# Editing an antibody Fv against a biotin-requiring enzyme

The target is a biotin-requiring enzyme from Schwartzia succinivorans, possibly a single domain of it.

Target sequence: MRRIYLAAALLILTAAGGLLWRCMPVPVNAVVGGKVTWVIPKGSEVREGSELVRISTLTGGEIAAARSKTEGTVSEVCVREGDSIVSGAVVVRIDKK

Starting Fv, with each chain numbered sequentially: VH: QVQLQHSGGGLEQPGGSLRISCAASGFSISYSRMSWVRQAPGKGLQWVSTIFGVGSLTHYADSVRGRFTVSRDTSKNMVYLQMNSLRVEDTALYYCVKGGSTDEFWGQGTLVTVSS VL: DIQMTQSPATLSVSPGETVTLSCRASQSVNNFLAWYRHKAGQAPMILVSGATARASGAPARFSGSGYGTEFTLTITSLQSEDFAVYYCLQQQKGVNTFGQGTKVEVK

Folding the sequences together gives this model.
């Protein structure tokens, strides 16, 4: 009886893990660091090249720190205006179309 | 609760100066994008200026650049717009606006009138 | 400078209708576009940000679409409070620009 429950639990965890992996939103990483001046709202539709996060420059302008590589919907926003971010940080997750 | 309270509006002559203020409560301006937007009588909305919560990054519309200065006092949670070299076309209702990713809050506005 | 052009300038419609408002940018603003409703005597209310994301507190009857230079706001089942002026705002490059507005009035 105990081994049956453990085997069933492992099967459920393995199946759930596999489904989560296939359905997991795709992370988008910052290609450059800086202080965040704008971030795309959760739920926004995006296309290839859509700007997701902007950072300040020393000259008082803004540049894109992350762009979408795919079409989809923003499912998670991991940063907010005012944050300092580094190159490689996950900033947004996207549900691909 | 987010609230934005205006003060400092009024009547001024062309070439004069005026400072308008926005007192924020329910959030810290240190972490918010704050903007000024105006509407002249019978006209549409016009963005004037933005100050970002971190680092004093500021932006201005071309029509006010060099004449207006946006600033903040984080210890008092206040945003200011210093308006110099006023022109008749600066006559408008001025709104203080708190930006955000999905939320935006507007004050009730303060009237600035510039006339001879 | 990015110019924002809204059409139509005025729209005369009846309550309960579905309407579509247009906003065109003179150059790409990607997804940096917001929609506002402005009723006389009140502060403007944001309806949509990021071109397509309905703002918190905006009624479900509002939806935005578009990317680049062409954007639309759709209002399904127009309510009495929706007879107002609507603005789009581009935020592509730190300097923001409102469109000139579309007035939605009762037929």
């Amino acid at each position: 009886m105990r081994r049956i429950y453990l085997a069933a639990a492992l099967l459920i965890l393995t199946a759930a893990g596999g489904l989560l992996w296939r359905c997991m939103p795709v992370p988008v990483n910052a290609v450059v660091g800086g202080k965040v001046t704008w971030v795309i709202p959760k739920g926004s539709e995006v296309r290839e090249g859509s700007e997701l996060v902007r950072i300040s420059t020393l000259t008082g302008g803004e540049i894109a720190a992350a762009r979408s590589k795919t079409e989809g919907t923003v499912s998670e926003v991991c940063v907010r205006e005012g944050d300092s971010i580094v190159s490689g940080a996950v900033v947004v997750r996207i549900d691909k179309k | 609760q987010v609230q934005l309270q205006h003060s400092g509006g009024g009547l001024e002559q062309p070439g004069g100066s005026l400072r308008i203020s926005c007192a924020a409560s329910g959030f810290s301006i240190s972490y918010s994008r704050m903007s000024w937007v105006r509407q002249a009588p019978g006209k549409g909305l016009q963005w004037v200026s933005t100050i970002f919560g971190v680092g004093s990054l500021t932006h201005y519309a071309d029509s006010v650049r060099g004449r207006f200065t946006v600033s903040r006092d984080t210890s008092k949670n206040m945003v200011y717009l210093q308006m110099n070299s006023l022109r008749v076309e600066d006559t408008a209702l001025y709104y203080c606006v708190k930006g955000g990713s999905t939320d935006e809050f507007w004050g009730q506005g303060t009237l600035v009138t510039v006339s001879s | 400078d990015i110019q924002m052009t809204q059409s139509p300038a005025t729209l005369s419609v009846s309550p309960g209708e579905t309407v579509t408002l247009s906003c065109r940018a003179s150059q790409s603003v990607n997804n940096f576009l917001a929609w506002y409703r402005h009723k006389a005597g009140q502060a403007p209310m944001i309806l949509v940000s990021g071109a397509t994301a309905r703002a918190s507190g905006a009624p479900a009857r509002f939806s935005g679409s578009g990317y680049g230079t062409e954007f639309t706001l759709t209002i399904t089942s127009l309510q009495s409070e929706d007879f107002a002026v609507y603005y789009c705002l581009q935020q592509q490059k730190g300097v923001n620009t409102f469109g000139q507005g579309t007035k939605v009035e009762v037929k």

Nothing here rests on a binding measurement; every structure and every effect is a prediction.

## 1. Heavy H59S and light F32Y

What happens if heavy His59 shrinks to serine while light Phe32 gains a hydroxyl? The histidine only grazes target Glu62, whereas the phenylalanine lies against target Trp38, Glu51 and Arg54.

The predicted effect is negative, and the starting design remains the running best. The variant cannot be placed reliably on the target, so no contacts tell us which edit is responsible.

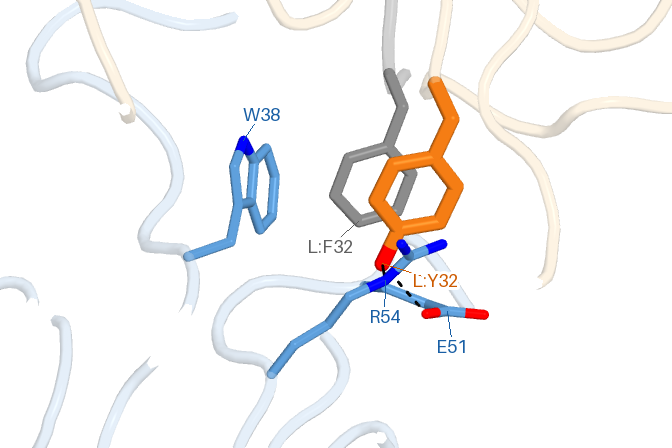
Light F32Y beside target Trp38, Glu51 and Arg54, with the old side chain gray, the new one orange and the target's residues blue. Only one of the repeated predictions is pictured each time, with dashes for its possible hydrogen bonds; the text follows the consensus of the predictions, so the two can differ.

## 2. Heavy Y31D/S32Y and light F32P/K93P

How does the Fv take an acid, an aromatic ring and two prolines at once? Heavy Tyr31 brushes target Glu81, and heavy Ser32 has no lasting contact. Light Phe32 covers target Trp38, Glu51 and Arg54, and light Lys93 just reaches that arginine.

Together they are expected to enhance affinity, and all four enter the running best. Heavy Asp31 and Tyr32 sit lightly by target Glu81. Light Pro32 keeps only the contact with target Trp38, while light Pro93 settles against target Arg54. Heavy Arg33 gains a hydrogen bond to the target Thr37 backbone, though light Gln92 loses its bond to target Arg54. Stiffer loops, or removing a positive charge near an arginine, may help, but no single edit can take the credit.

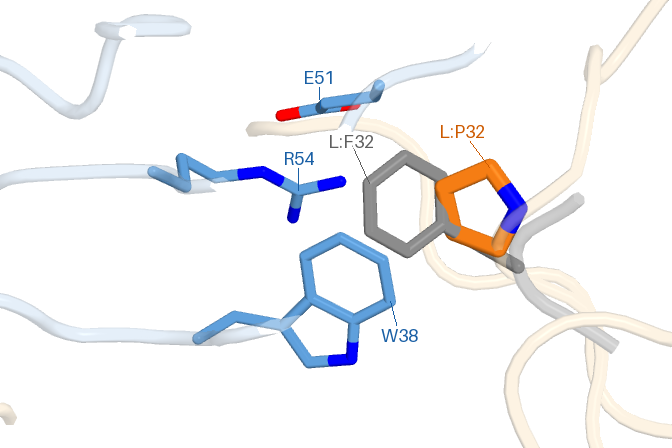
Light F32P with target Trp38, Glu51 and Arg54.

## 3. Heavy R33L/F52Y

Suppose heavy Arg33 becomes leucine and heavy Phe52 becomes tyrosine: what follows? The arginine hydrogen-bonds to the target Thr37 backbone and, through its own backbone, to target Glu81. The phenylalanine rests on target Thr37 and Glu62.

The pair is expected to reduce affinity sharply and is dropped. No dependable binding position emerges. Leucine's side chain cannot hydrogen-bond, which is a plausible cause, although the tyrosine may contribute.

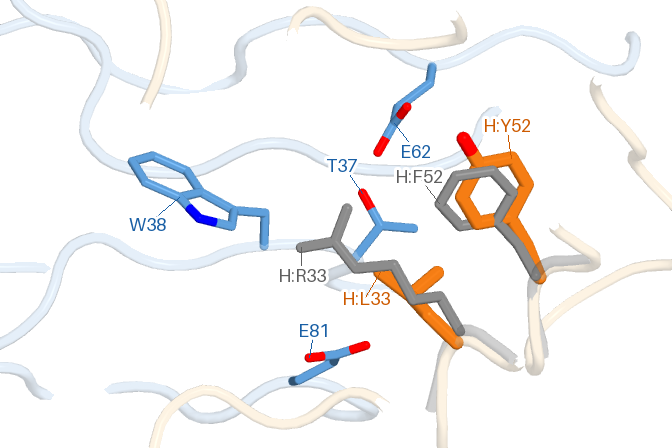
Heavy R33L/F52Y laid onto the earlier design's pose, with target Thr37, Trp38, Glu62 and Glu81.

## 4. Light G50I

What does a branched, nonpolar side chain do in place of light Gly50, which only skims target Pro41?

The predicted effect is strongly negative, so glycine stays. Light Ile50 does meet target Trp38, Ile40, Pro41 and Ser44, and light Tyr67 gains backbone partners at target Glu48 and Ser50. However, light Thr52 lets go of target Glu45, and heavy Arg33 loses its bond to target Glu81. The added bulk probably shifts the Fv, buying new contacts at the cost of established ones.

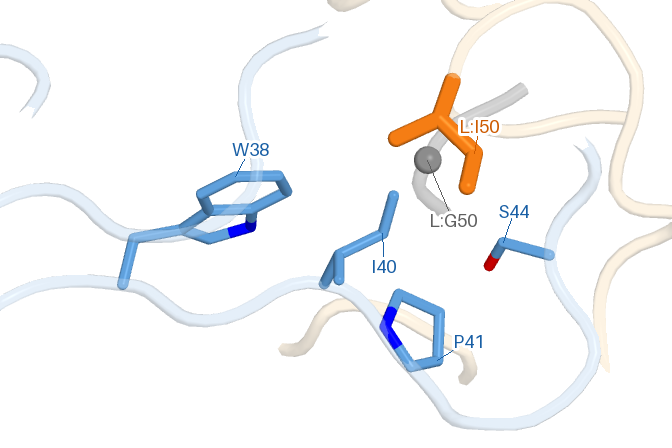
Light G50I among target Trp38, Ile40, Pro41 and Ser44.

## 5. Heavy Y32F and light S49R

What comes of removing the hydroxyl from heavy Tyr32 and turning light Ser49 into arginine? The tyrosine is in faint contact with target Glu81, as is the serine, a framework residue, with target Pro41.

Affinity is expected to fall, and neither edit is kept. Heavy Phe32 still grazes target Glu81. Light Arg49 now leans on target Pro41, while heavy Thr102 loses its contact there, suggesting competition for the same space.

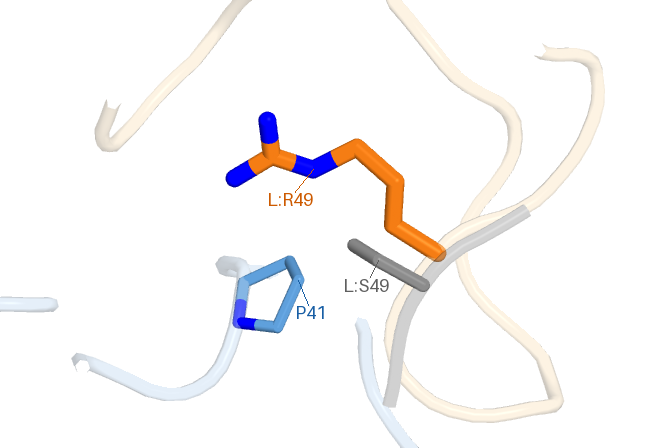
Light S49R next to target Pro41.

## 6. Heavy Y32F

And what does heavy Y32F do alone, at the edge of its contact with target Glu81?

The predicted effect is about neutral, and the running best keeps tyrosine. Phenylalanine touches target Glu81 just as lightly, so the hydroxyl seems dispensable. That points to light S49R as the likely source of the loss in design 5.

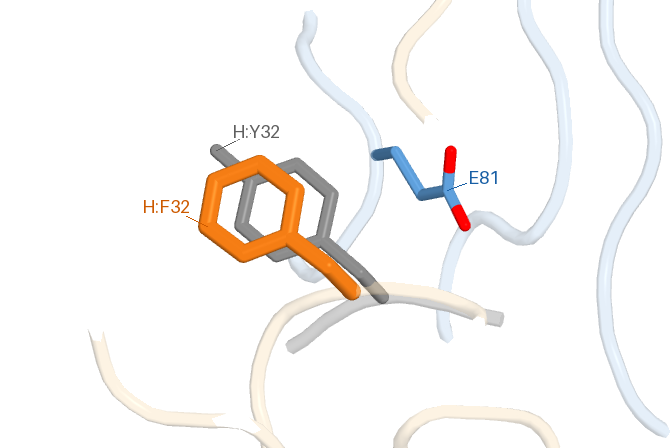
Heavy Y32F near target Glu81.

## 7. Light Q91S

Light Gln91 hydrogen-bonds to target Arg54 through its backbone. What if its side chain is shortened to serine?

The edit is expected to reduce affinity and is set aside. The backbone bond survives, but light Tyr67 slips off target Ser50. The local contacts do not explain the loss; perhaps glutamine supports the shape of the surrounding loops.

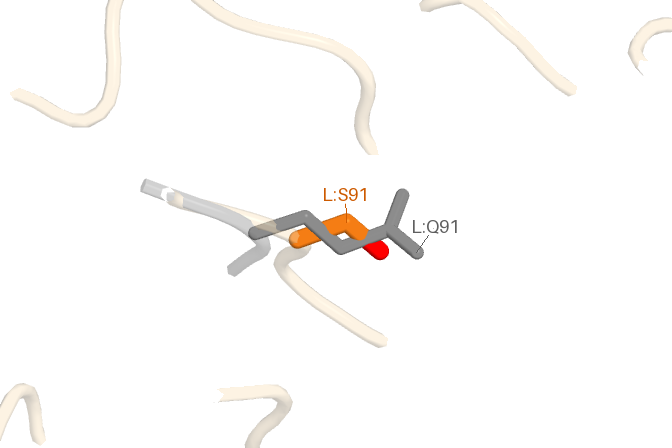
Light Q91S, with no target residue close enough to be drawn.

## 8. Heavy Y32T

How does small, polar threonine compare with the ring of heavy Tyr32, which brushes target Glu81?

Predicted affinity hardly moves, and tyrosine is retained. Threonine makes the same marginal contact. With tyrosine, phenylalanine and threonine faring alike, this position appears to need neither a ring nor a hydroxyl.

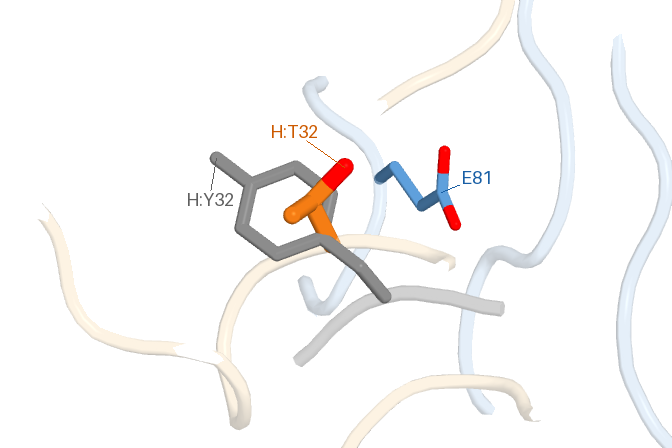
Heavy Y32T near target Glu81.

## 9. Heavy F52L/G100A

What if heavy Phe52 trades its ring for leucine and heavy Gly100 gains a methyl group? The ring lies against target Thr37 and Glu62, and the glycine backbone hydrogen-bonds to target Glu81.

Here the predicted effect is positive, and both edits join the running best. Heavy Leu52 keeps the contact with target Glu62, while heavy Ala100 only grazes target Trp38 and Glu81. The gains lie elsewhere: heavy Arg33 forms a salt bridge with target Glu62, the heavy Val54 backbone bonds to target Ser56, and heavy Asp31 meets target Gly82. A smaller residue at heavy 52 may let its neighbors approach, though the two edits are not tested separately.

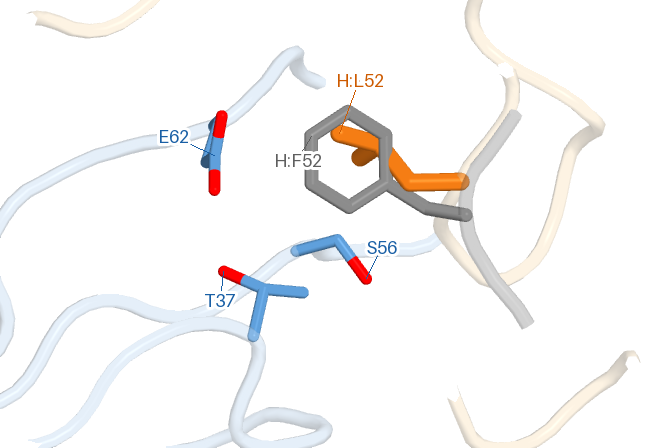
Heavy F52L with target Thr37, Ser56 and Glu62.

## 10. Heavy Y32L/R33V/G53Y and light N31Y

Where do two aliphatic residues and two tyrosines take the design? Heavy Tyr32 now rests on target Glu81, heavy Arg33 bonds to target Thr37, Glu62 and Glu81, and heavy Gly53 skims target Ser56. Light Asn31 touches target Ser50 and hydrogen-bonds to the target Glu51 backbone.

A steep drop in affinity is expected, and all four are discarded. The modelled Fv finds no reliable position. Losing polar partners or crowding the glycine's space could each be responsible.

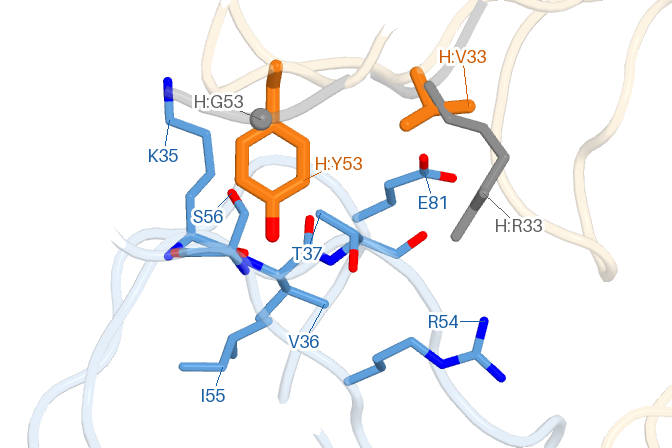
Heavy R33V/G53Y laid onto the earlier design's pose, with target residues including Thr37, Arg54, Ser56 and Glu81.

## 11. Heavy R33N/V54P/G99L and light P93L

What about a shorter polar residue at heavy 33, alongside three other loop edits? Heavy Arg33 links target Thr37, Glu62 and Glu81. Heavy Val54 contacts target Lys35 and Leu58 and makes a backbone bond to target Ser56. Heavy Gly99 brushes target Glu81, and light Pro93 lies against target Arg54.

The predicted effect is severely negative, leaving the running best unchanged. How this variant would sit is uncertain. Asparagine cannot form a salt bridge and proline has no backbone NH to donate, but blame cannot be assigned among four edits.

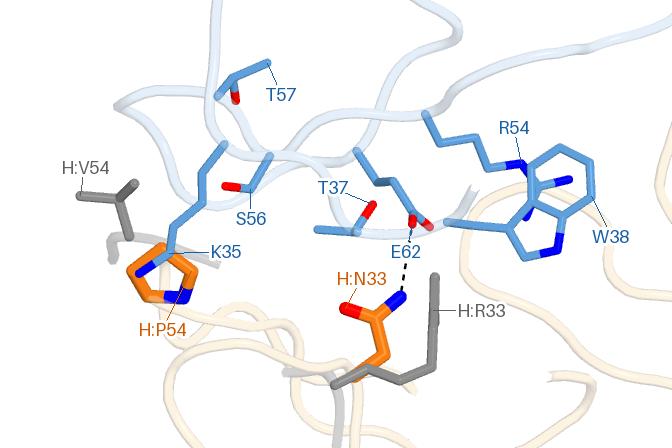
Heavy R33N/V54P with target residues including Lys35, Thr37, Ser56 and Glu62.

## 12. Heavy R33Q

Heavy Arg33 bonds to target Thr37 and Glu81 and pairs with target Glu62, but also sits near the like charge of target Arg54. How does neutral glutamine fare?

It is expected to reduce affinity greatly, so arginine stays. Glutamine keeps both hydrogen bonds and removes the repulsion, yet the salt bridge is gone. Heavy Asp31, heavy Val54 and light Asn31 also each lose a contact. Arginine's charge and reach apparently outweigh the repulsion, which fits the poor results with leucine, valine and asparagine here.

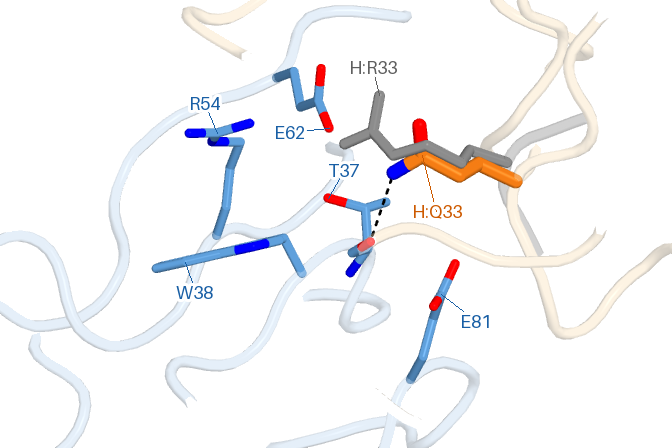
Heavy R33Q with target Thr37, Trp38, Arg54, Glu62 and Glu81.

## 13. Light A53I

Light Ala53 sits against target Pro41 and Ser44. What would the larger isoleucine do there?

Its predicted effect is heavily negative, and alanine is kept. No trustworthy arrangement of the complex results. As with light G50I, this target loop probably leaves too little room for a branched side chain.

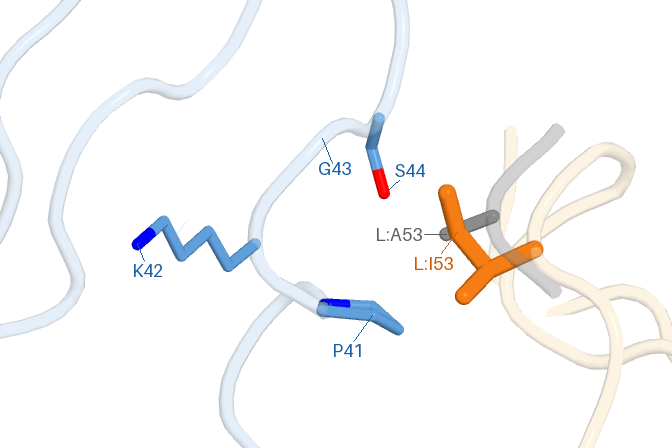
Light A53I beside target Pro41, Lys42, Gly43 and Ser44.

## 14. Light P32Q

What changes when light Pro32, which rests on target Trp38, becomes a flexible, polar glutamine?

Lower affinity is expected, and proline remains. Glutamine still touches target Trp38 and adds a hydrogen bond to target Arg54, but light Asn31 and Tyr67 both lose contact with target Ser50. Proline may hold the loop in a shape worth more than the extra bond.

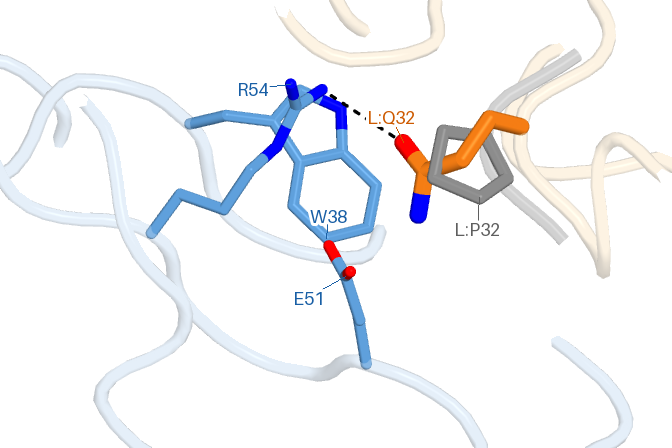
Light P32Q with target Trp38, Glu51 and Arg54.

## 15. Heavy I29V

Heavy Ile29 has no steady contact with the target. What results from trimming it by one carbon, to valine?

The edit is expected to enhance affinity and enters the running best. Valine makes no steady contact either, but the heavy Ala100 backbone gains a hydrogen bond to target Glu81. The effect is presumably indirect, perhaps through repacking beneath the loops.

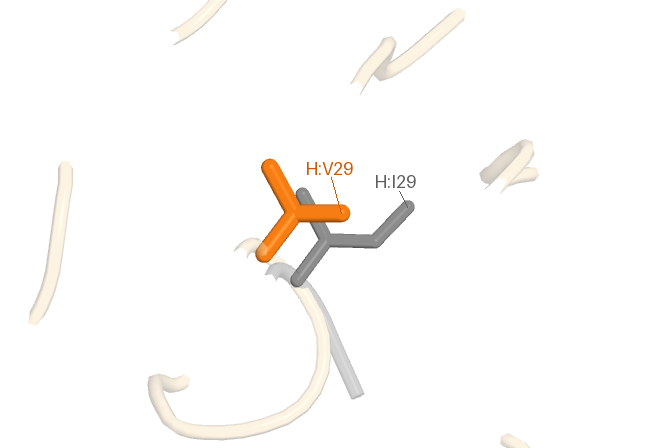
Heavy I29V, with no target residue near enough to be drawn.

## What this target wants from a binder

Design 15 is the overall best, carrying heavy I29V/Y31D/S32Y/F52L/G100A and light F32P/K93P. Its interface is modelled with confidence, and it is expected to bind far better than the starting design.

Final sequence: VH: QVQLQHSGGGLEQPGGSLRISCAASGFSVSDYRMSWVRQAPGKGLQWVSTILGVGSLTHYADSVRGRFTVSRDTSKNMVYLQMNSLRVEDTALYYCVKGASTDEFWGQGTLVTVSS VL: DIQMTQSPATLSVSPGETVTLSCRASQSVNNPLAWYRHKAGQAPMILVSGATARASGAPARFSGSGYGTEFTLTITSLQSEDFAVYYCLQQQPGVNTFGQGTKVEVK

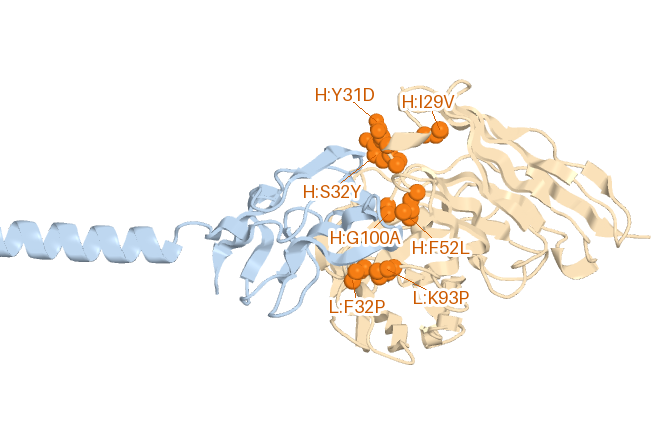
The whole final complex, with the target pale blue, the binder pale orange and the side chains that differ from the start as orange spheres.

On the heavy chain, the predictions favor arginine at 33, reaching target Glu62 and the Thr37 backbone. They support a compact hydrophobic residue at 52 and an acid at 31, which finally forms a salt bridge with target Lys35, though both arrive with other edits. Backbone bonds from heavy Val54 to target Ser56 and from heavy Ala100 to target Glu81 add to this patch. Valine is preferred to isoleucine at heavy 29, while heavy 32 tolerates several side chains.

On the light chain, they favor proline at 32 against target Trp38, with Gln91 and, less certainly, Pro93 by target Arg54. Light Asn31 and Thr52 supply polar side chains for the backbone of target Glu51 and Glu45, and light Tyr67 lies against target Arg47 and Ser50.

The predictions argue for keeping light 49, 50 and 53 small where they face target Pro41. They count against removing the charge at heavy 33, and against adding a contact that displaces those already in place.